The target is the archaeal signal recognition particle subunit SRP19.

Target sequence: MKVTLYSQYFNPKNSRRLGRKIPMEAAKKFSDQKLQDILKTLRIDYEIKEGYYPRVPYEKCNIYNIESDLKKGTVIKMIERKL

Starting minibinder: SDREAKIKIIKPIVDPIRDKAIKEFKAKKAAEAGAGKGKGKDDDDDDEEDDELDEALEPVVEQVKPIIEAILS

Structure prediction before any mutation:
């Protein structure tokens, strides 16, 4: 099952209205390397590509295509807790 | 700083397109709500609507991407 995560979900410069899905305090700790480390710790397979997040399409961001049976909200919460 | 200046040019072009698409999506959801769909305050329900919005906005990306790339080139 495929789960798509945009790096903009974790950007502390974005408001919740613009798609940030974790609290700002957790988002401040985010990096693409840290996200990858968390996914490896959780044993979740993923691929990265560049693209645009529709709510904040001003510049490219990273898109994580994740192989998991978990709901997207659950995956995001697990990431937040490990940041 | 040249990137920030280019984003200032991009935003007035992109924001009306994105905002119009958001308005159209929300009007559609409001019309559907008139059908009497009562759902609890489940966080999963809120995330599901956000995903639907993001999917509805994909045409916005396709429309604005050539514009952004022309300006940033």
């Amino acid at each position: 099952m495929k789960v798509t995560l945009y790096s903009q979900y974790f950007n502390p410069k974005n408001s919740r209205r613009l798609g940030r899905k974790i609290p700002m305090e957790a988002a401040k700790k985010f990096s693409d390397q840290k996200l990858q480390d968390i996914l490896k710790t959780l044993r979740i397979d993923y691929e990265i590509k560049e693209g645009y997040y529709p709510r904040v399409p001003y510049e490219k961001c990273n898109i994580y295509n994740i192989e998991s049976d978990l709901k997207k909200g659950t995956v995001i919460k697990m990431i937040e807790r490990k940041l | 700083s040249d990137r920030e200046a280019k984003i200032k040019i991009i935003k007035p072009i992109v924001d009306p397109i994105r905002d119009k698409a958001i308005k159209e999506f929300k009007a559609k959801k409001a019309a559907e709500a008139g059908a009497g769909k009562g759902k609890g305050k489940d966080d999963d329900d809120d995330d599901e609507e956000d995903d639907e919005l993001d999917e509805a906005l994909e045409p916005v990306v396709e429309q604005v991407k050539p514009i952004i790339e022309a300006i940033l080139s």

All the structures and outcomes described here come from computation, and none has been measured in a laboratory.

Step 1 makes three replacements in the binder, D19->Q, D44->E and V64->Y, and the variant comes out behind the starting design in the prediction. It cannot be placed reliably on the target, so only the old contacts are known. D19 has no lasting partner, D44 in the binder's loop forms a salt bridge with target K71, and V64 in helix 2 rests against target P57. A tyrosine may be too large for that spot, but the three effects cannot be separated. The starting design remains the incumbent, the best so far.

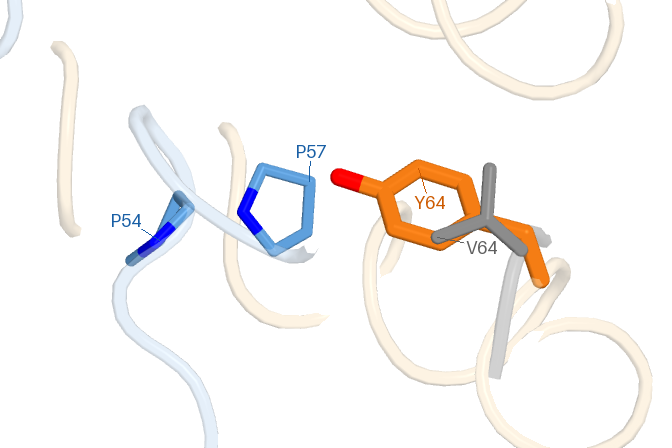
Binder V64->Y beside target P54 and P57, with the old side chain in gray, the new one in orange and target residues in blue. Only one of the repeated predictions is pictured each time, with dashes for its possible hydrogen bonds; the text counts only contacts that most of the models share.

Step 2 pairs R18->Y with E69->N and is predicted to destabilize the complex. Again the binder finds no dependable position. In the incumbent, R18 in helix 1 lies along target R55 and hydrogen bonds to both its backbone and target Y58, while binder E69 only grazes target Y52. A rigid tyrosine is unlikely to reproduce arginine's reach and multiple donors, making R18 the likelier source of the loss.

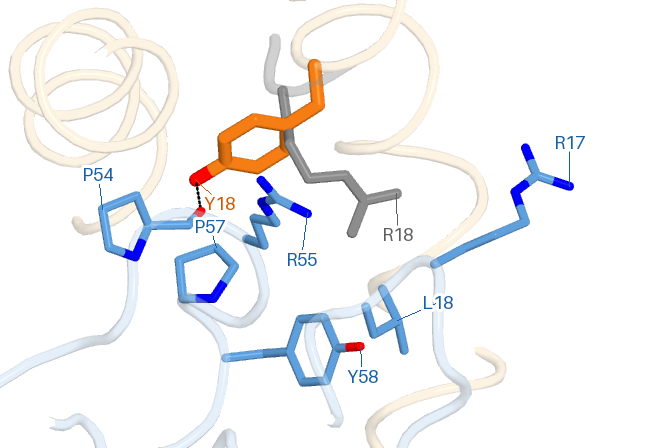
Binder R18->Y among target R17, R55, P57 and Y58.

Step 3 tries I68->V alone, and the prediction is essentially unchanged. The isoleucine in helix 2 sits against target Y52, P57 and Y58. Valine, one carbon shorter, only brushes these and target E59. The closer fit apparently adds little, and the incumbent stays.

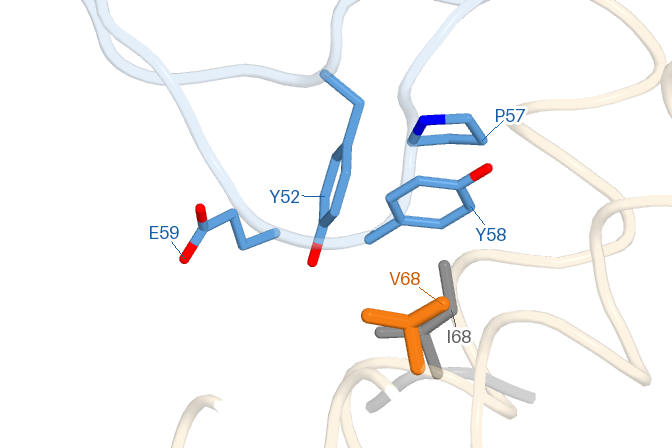
Binder I68->V with target Y52, P57, Y58 and E59.

Step 4 combines R18->Y with L57->Y and falls behind in the prediction. No reliable arrangement of the complex emerges. Besides removing the arginine's hydrogen bonds, this step puts a large ring where binder L57 meets target P54. Both variants with Y18 have now fared badly, which casts suspicion on it, although each includes a second replacement.

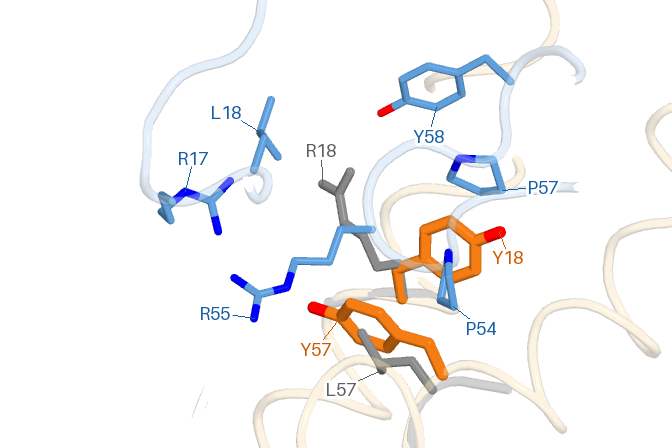
Binder R18->Y and L57->Y, laid onto the earlier design's pose, near target P54, R55, P57 and Y58.

Step 5 introduces K26->Y and E58->L, which together are predicted to stabilize the complex. Binder position 26 has no persistent contact before or after, and position 58 skims target Y6 and P54 as either residue. The contacts therefore do not explain the gain. Leucine may suit those rings better than a charged glutamate does, but neither replacement is tested alone. This variant becomes the incumbent.

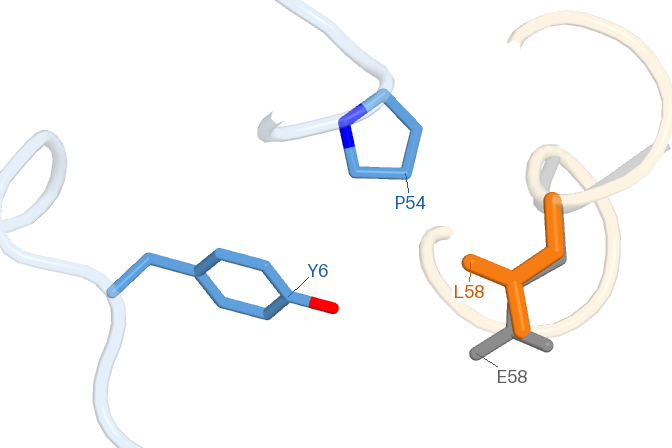
Binder E58->L near target Y6 and P54.

Step 6 applies I68->V to the new incumbent and comes out level with it. Valine keeps company with target Y52 but gives up close contact with P57 and Y58. Elsewhere, binder D15 settles against target Y58 and binder L72 against target E59, which may offset the loss. The isoleucine is retained.

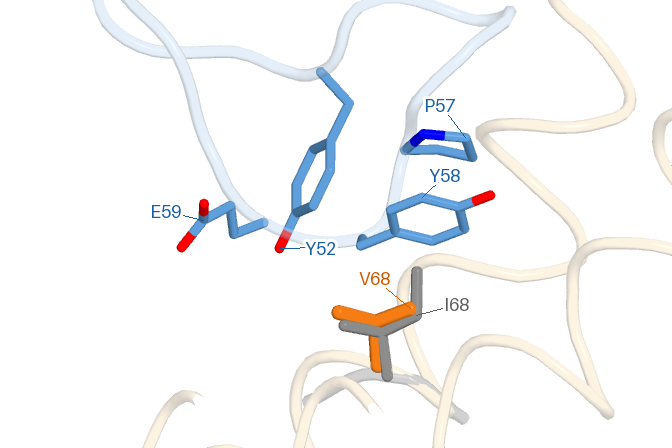
Binder I68->V alongside target Y52, P57, Y58 and E59.

Step 7 is the single replacement L72->N, and it comes out ahead in the prediction. The leucine, at the end of helix 2, makes only glancing contact with target Y58, and the asparagine has no regular partner. The one addition elsewhere, binder R18 approaching the similarly charged target R17, is no obvious help. Perhaps a polar residue simply suits this edge of the interface. N72 joins the incumbent.

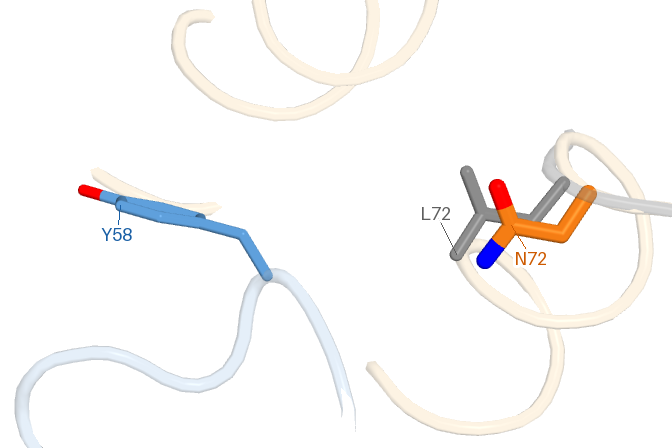
Binder L72->N near target Y58.

Step 8 brings together D2->E, K23->A and I68->V, and the predicted complex is more stable. Binder positions 2 and 23 stay clear of the target, while V68 holds on to target Y52 and lets go of Y58. Binder E69 gains a hydrogen bond to target Y52, and binder R3 moves near target K13, another positive charge. The new bond could contribute, as could alanine's liking for helices. Since I68->V was neutral twice on its own, it cannot be assumed to drive the gain. All three replacements are kept.

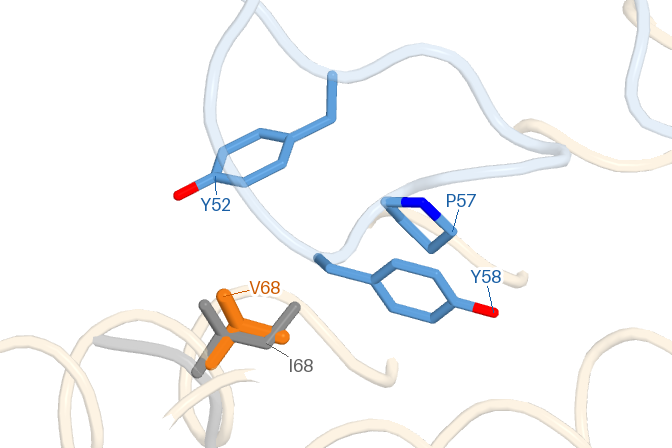
Binder I68->V next to target Y52, P57 and Y58.

With L58->S and V61->M, step 9 lands far behind in the prediction. Serine loses the leucine's light touch on target Y6 and P54. Methionine keeps the valine's contacts with target Y52 and P54 and also reaches P57, while binder D44 loses its salt bridge to target K71. Touching more of the target is no guarantee of improvement: the longer side chain may crowd the site, or serine may weaken helix 2.

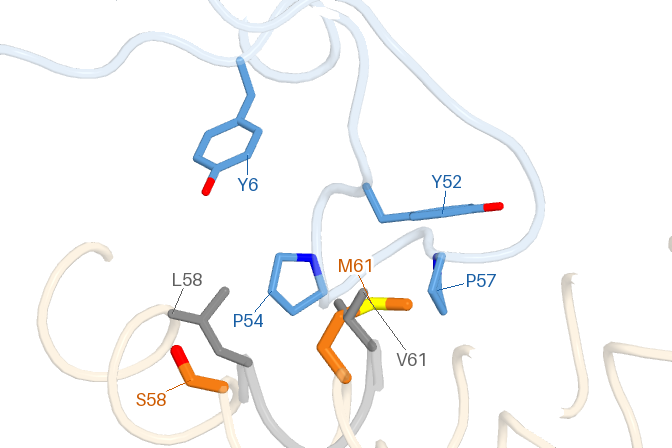
Binder V61->M and L58->S with target Y6, Y52, P54 and P57.

Step 10 tests E4->D, K8->A and N72->L, with no real change in the predicted outcome. Neither helix 1 position engages the target before or after. The restored leucine leans on target E59, where the asparagine was just skimming Y58, and binder R3 moves away from target K13. These shifts bring no net benefit, so the incumbent holds.

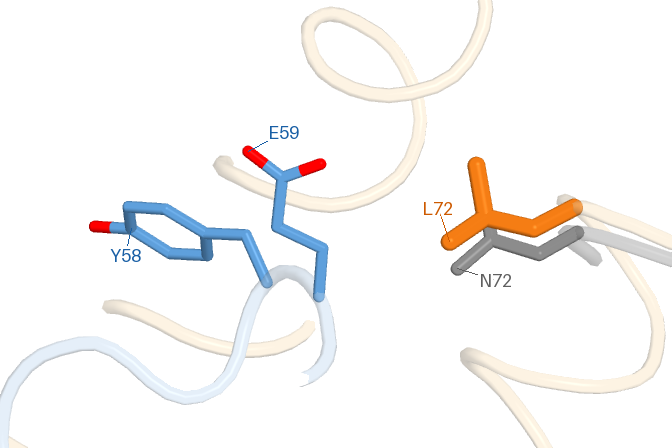
Binder N72->L beside target Y58 and E59.

Step 11 installs three aromatic residues, R3->Y, D15->Y and V61->W, and is predicted to destabilize the complex severely. The binder no longer has a trustworthy placement. The replacements remove the R3 salt bridge to target E59 and the D15 hydrogen bond to target Y58, and put the bulkiest side chain where a valine fits against target Y52 and P54. Any of these could be responsible.

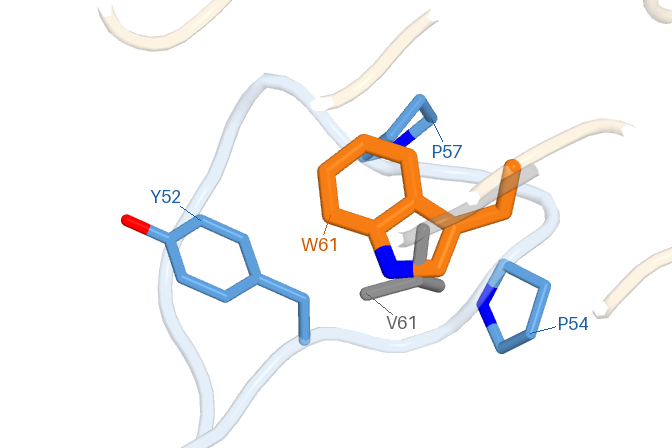
Binder V61->W with target Y52, P54 and P57.

In step 12, D50->M and N72->L leave the design far behind in the prediction. D50 in helix 2 forms salt bridges with target K21 and R55, whereas the uncharged methionine can only lie against R55. Position 72 stays in faint contact with target Y58, and binder D44 no longer nestles against target K71. Losing the charge pairs is a possible cause, but this step cannot separate it from the leucine's effect.

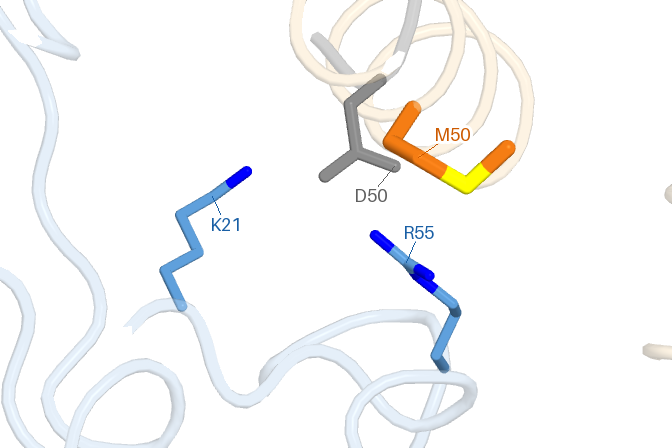
Binder D50->M near target K21 and R55.

Step 13 makes I7->H and D15->W, and the prediction shows a large destabilization. Both new rings still touch target Y58, but the aspartate's hydrogen bond to it is gone. So are the hydrogen bond from binder R18 and the contact from binder V14 to the same tyrosine. This suggests that the small acidic D15 helps organize its neighbors around Y58, although the histidine may share the blame.

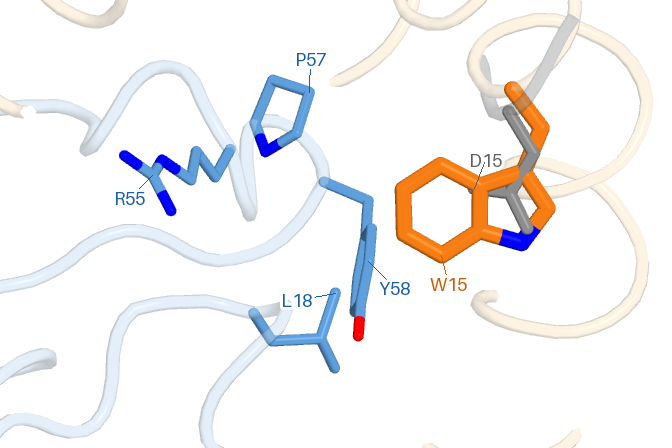
Binder D15->W among target L18, R55, P57 and Y58.

Step 14, with V14->L, D54->V and K65->F, comes out a long way behind in the prediction. The variant's position is too uncertain to read contacts from. In the incumbent, V14 fits against target P57 and Y58, and K65 runs along target Y52. Binder D54 hydrogen bonds to target Y53, rests against it and forms a salt bridge with R55. Valine can supply neither polar interaction, a plausible cost on top of enlarging the other two residues.

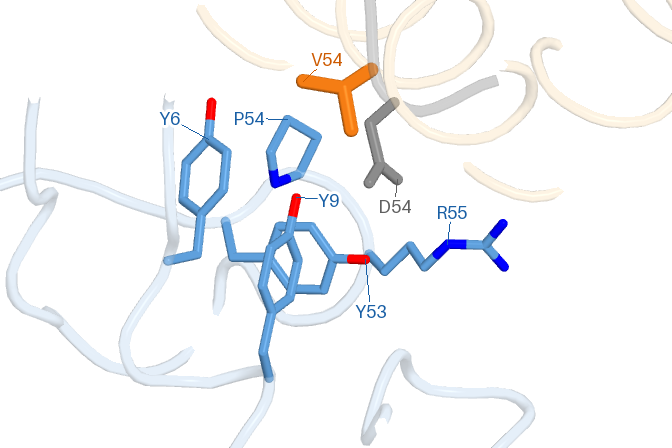
Binder D54->V with target Y6, Y9, Y53, P54 and R55.

Step 15 isolates N72->L, which is predicted to destabilize the complex. Leucine again meets target E59, and binder R3 again leaves target K13. The result mirrors step 7, so asparagine is favored here even though it touches the target less. A greasy side chain may be a poor neighbor for a glutamate, though the companion replacements in step 10 evidently mask any such cost.

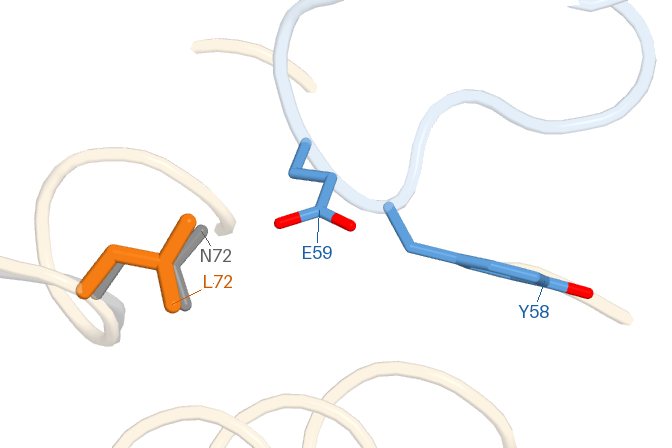
Binder N72->L with target Y58 and E59.

Step 16 changes only D45->S and ends in a predicted draw. This binder loop position has no sustained contact with the target in either form. Its neighbor D44 loses its close fit against target K71 without evident penalty, and the incumbent is unchanged.

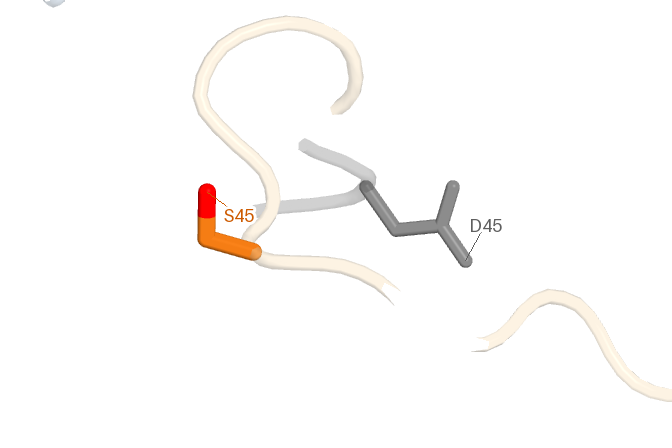
Binder D45->S, with the old binder laid onto the new pose and no target residue near enough to draw.

Step 17 tries R3->Y, D15->V and L53->W, a set predicted to be strongly destabilizing. Y3 exchanges the salt bridge with target E59 for a hydrogen bond, and W53 lies against target R55 as the leucine did. V15 touches target Y58 but cannot hydrogen bond to it. Binder R18 also loses its bond to Y58, as in step 13, and binder I7 slides from Y58 to E59. A new hydrogen bond from binder D47 to the backbone of target G73 does not make up for this apparent loosening of helix 1.

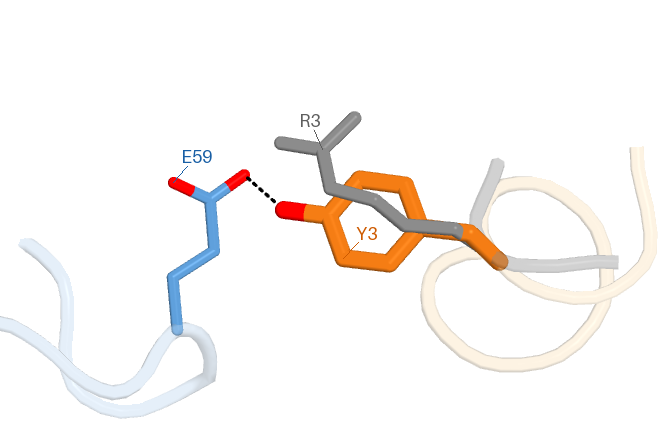
Binder R3->Y beside target E59.

Step 18 makes I10->L, K11->F and L58->I, and the variant trails the incumbent by a wide margin in the prediction. Binder positions 10 and 11 both still contact target Y58. I58 brushes target P54 but no longer Y6, and binder E69 loses its hydrogen bond to target Y52. These modest differences do not fully explain so large a drop. The exact shape of the side chains around Y58 may matter.

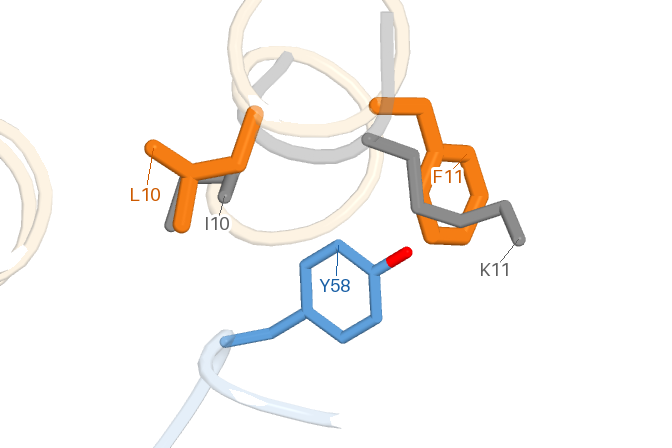
Binder I10->L and K11->F around target Y58.

Step 19 combines K37->P, E49->I and D50->M and comes out ahead in the prediction. P37 in the loop and I49 in helix 2 make no lasting contact with the target, like the residues they replace. M50 gives up the salt bridges to target K21 and R55 and only grazes R55, but binder D51 now pairs with K21. That handover may explain why D50->M is acceptable here and not in step 12, which also carried the unfavorable L72. No single replacement can be credited, and all three are adopted.

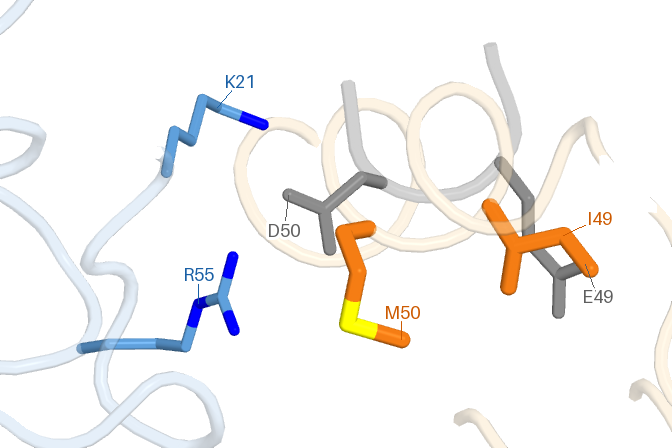
Binder D50->M and E49->I near target K21 and R55.

This incumbent is the best design overall, far ahead of the start in the prediction and with a confidently modelled interface. It carries D2->E, K23->A, K26->Y, K37->P, E49->I, D50->M, E58->L, I68->V and L72->N.

Final minibinder: SEREAKIKIIKPIVDPIRDKAIAEFYAKKAAEAGAGPGKGKDDDDDDEIMDELDEALLPVVEQVKPIVEAINS

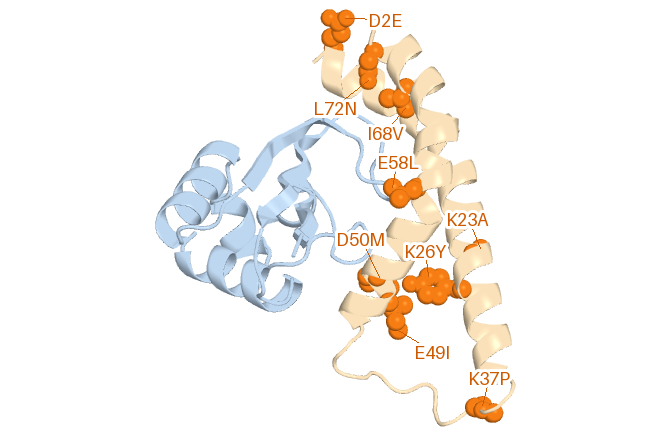
The whole final complex, with the target in pale blue, the binder in pale orange and side chains that differ from the start as orange spheres.

The predictions favor a binder whose two helices hold the target's loop from Y52 to E59. On helix 1, I7, I10, K11 and V14 surround target Y58 with aliphatic surface, while D15 and R18 hydrogen bond to it. R18 also binds the backbone of target R55, and R3 pairs with target E59. On helix 2, the compact hydrophobic residues L53, L57, V61, V64 and V68, together with the long stem of K65, cover target R55, P54, P57 and Y52, and E69 adds a hydrogen bond to Y52.

The target's positive patch is best met by acids, with binder D54 serving target R55 and Y53, and D51 serving target K21 and K72. Binder D50 appears dispensable when D51 takes over its link to K21. At the margins, the predictions prefer asparagine to leucine at binder position 72, accept isoleucine or valine at 68, and lean toward leucine at 58.

Variants that enlarge the central contact residues, especially to aromatics, or that replace R3, D15, R18 or D54 consistently come out behind, although always with several replacements at once. The predicted gains come from leaving that core intact and adjusting its edges and positions away from the target.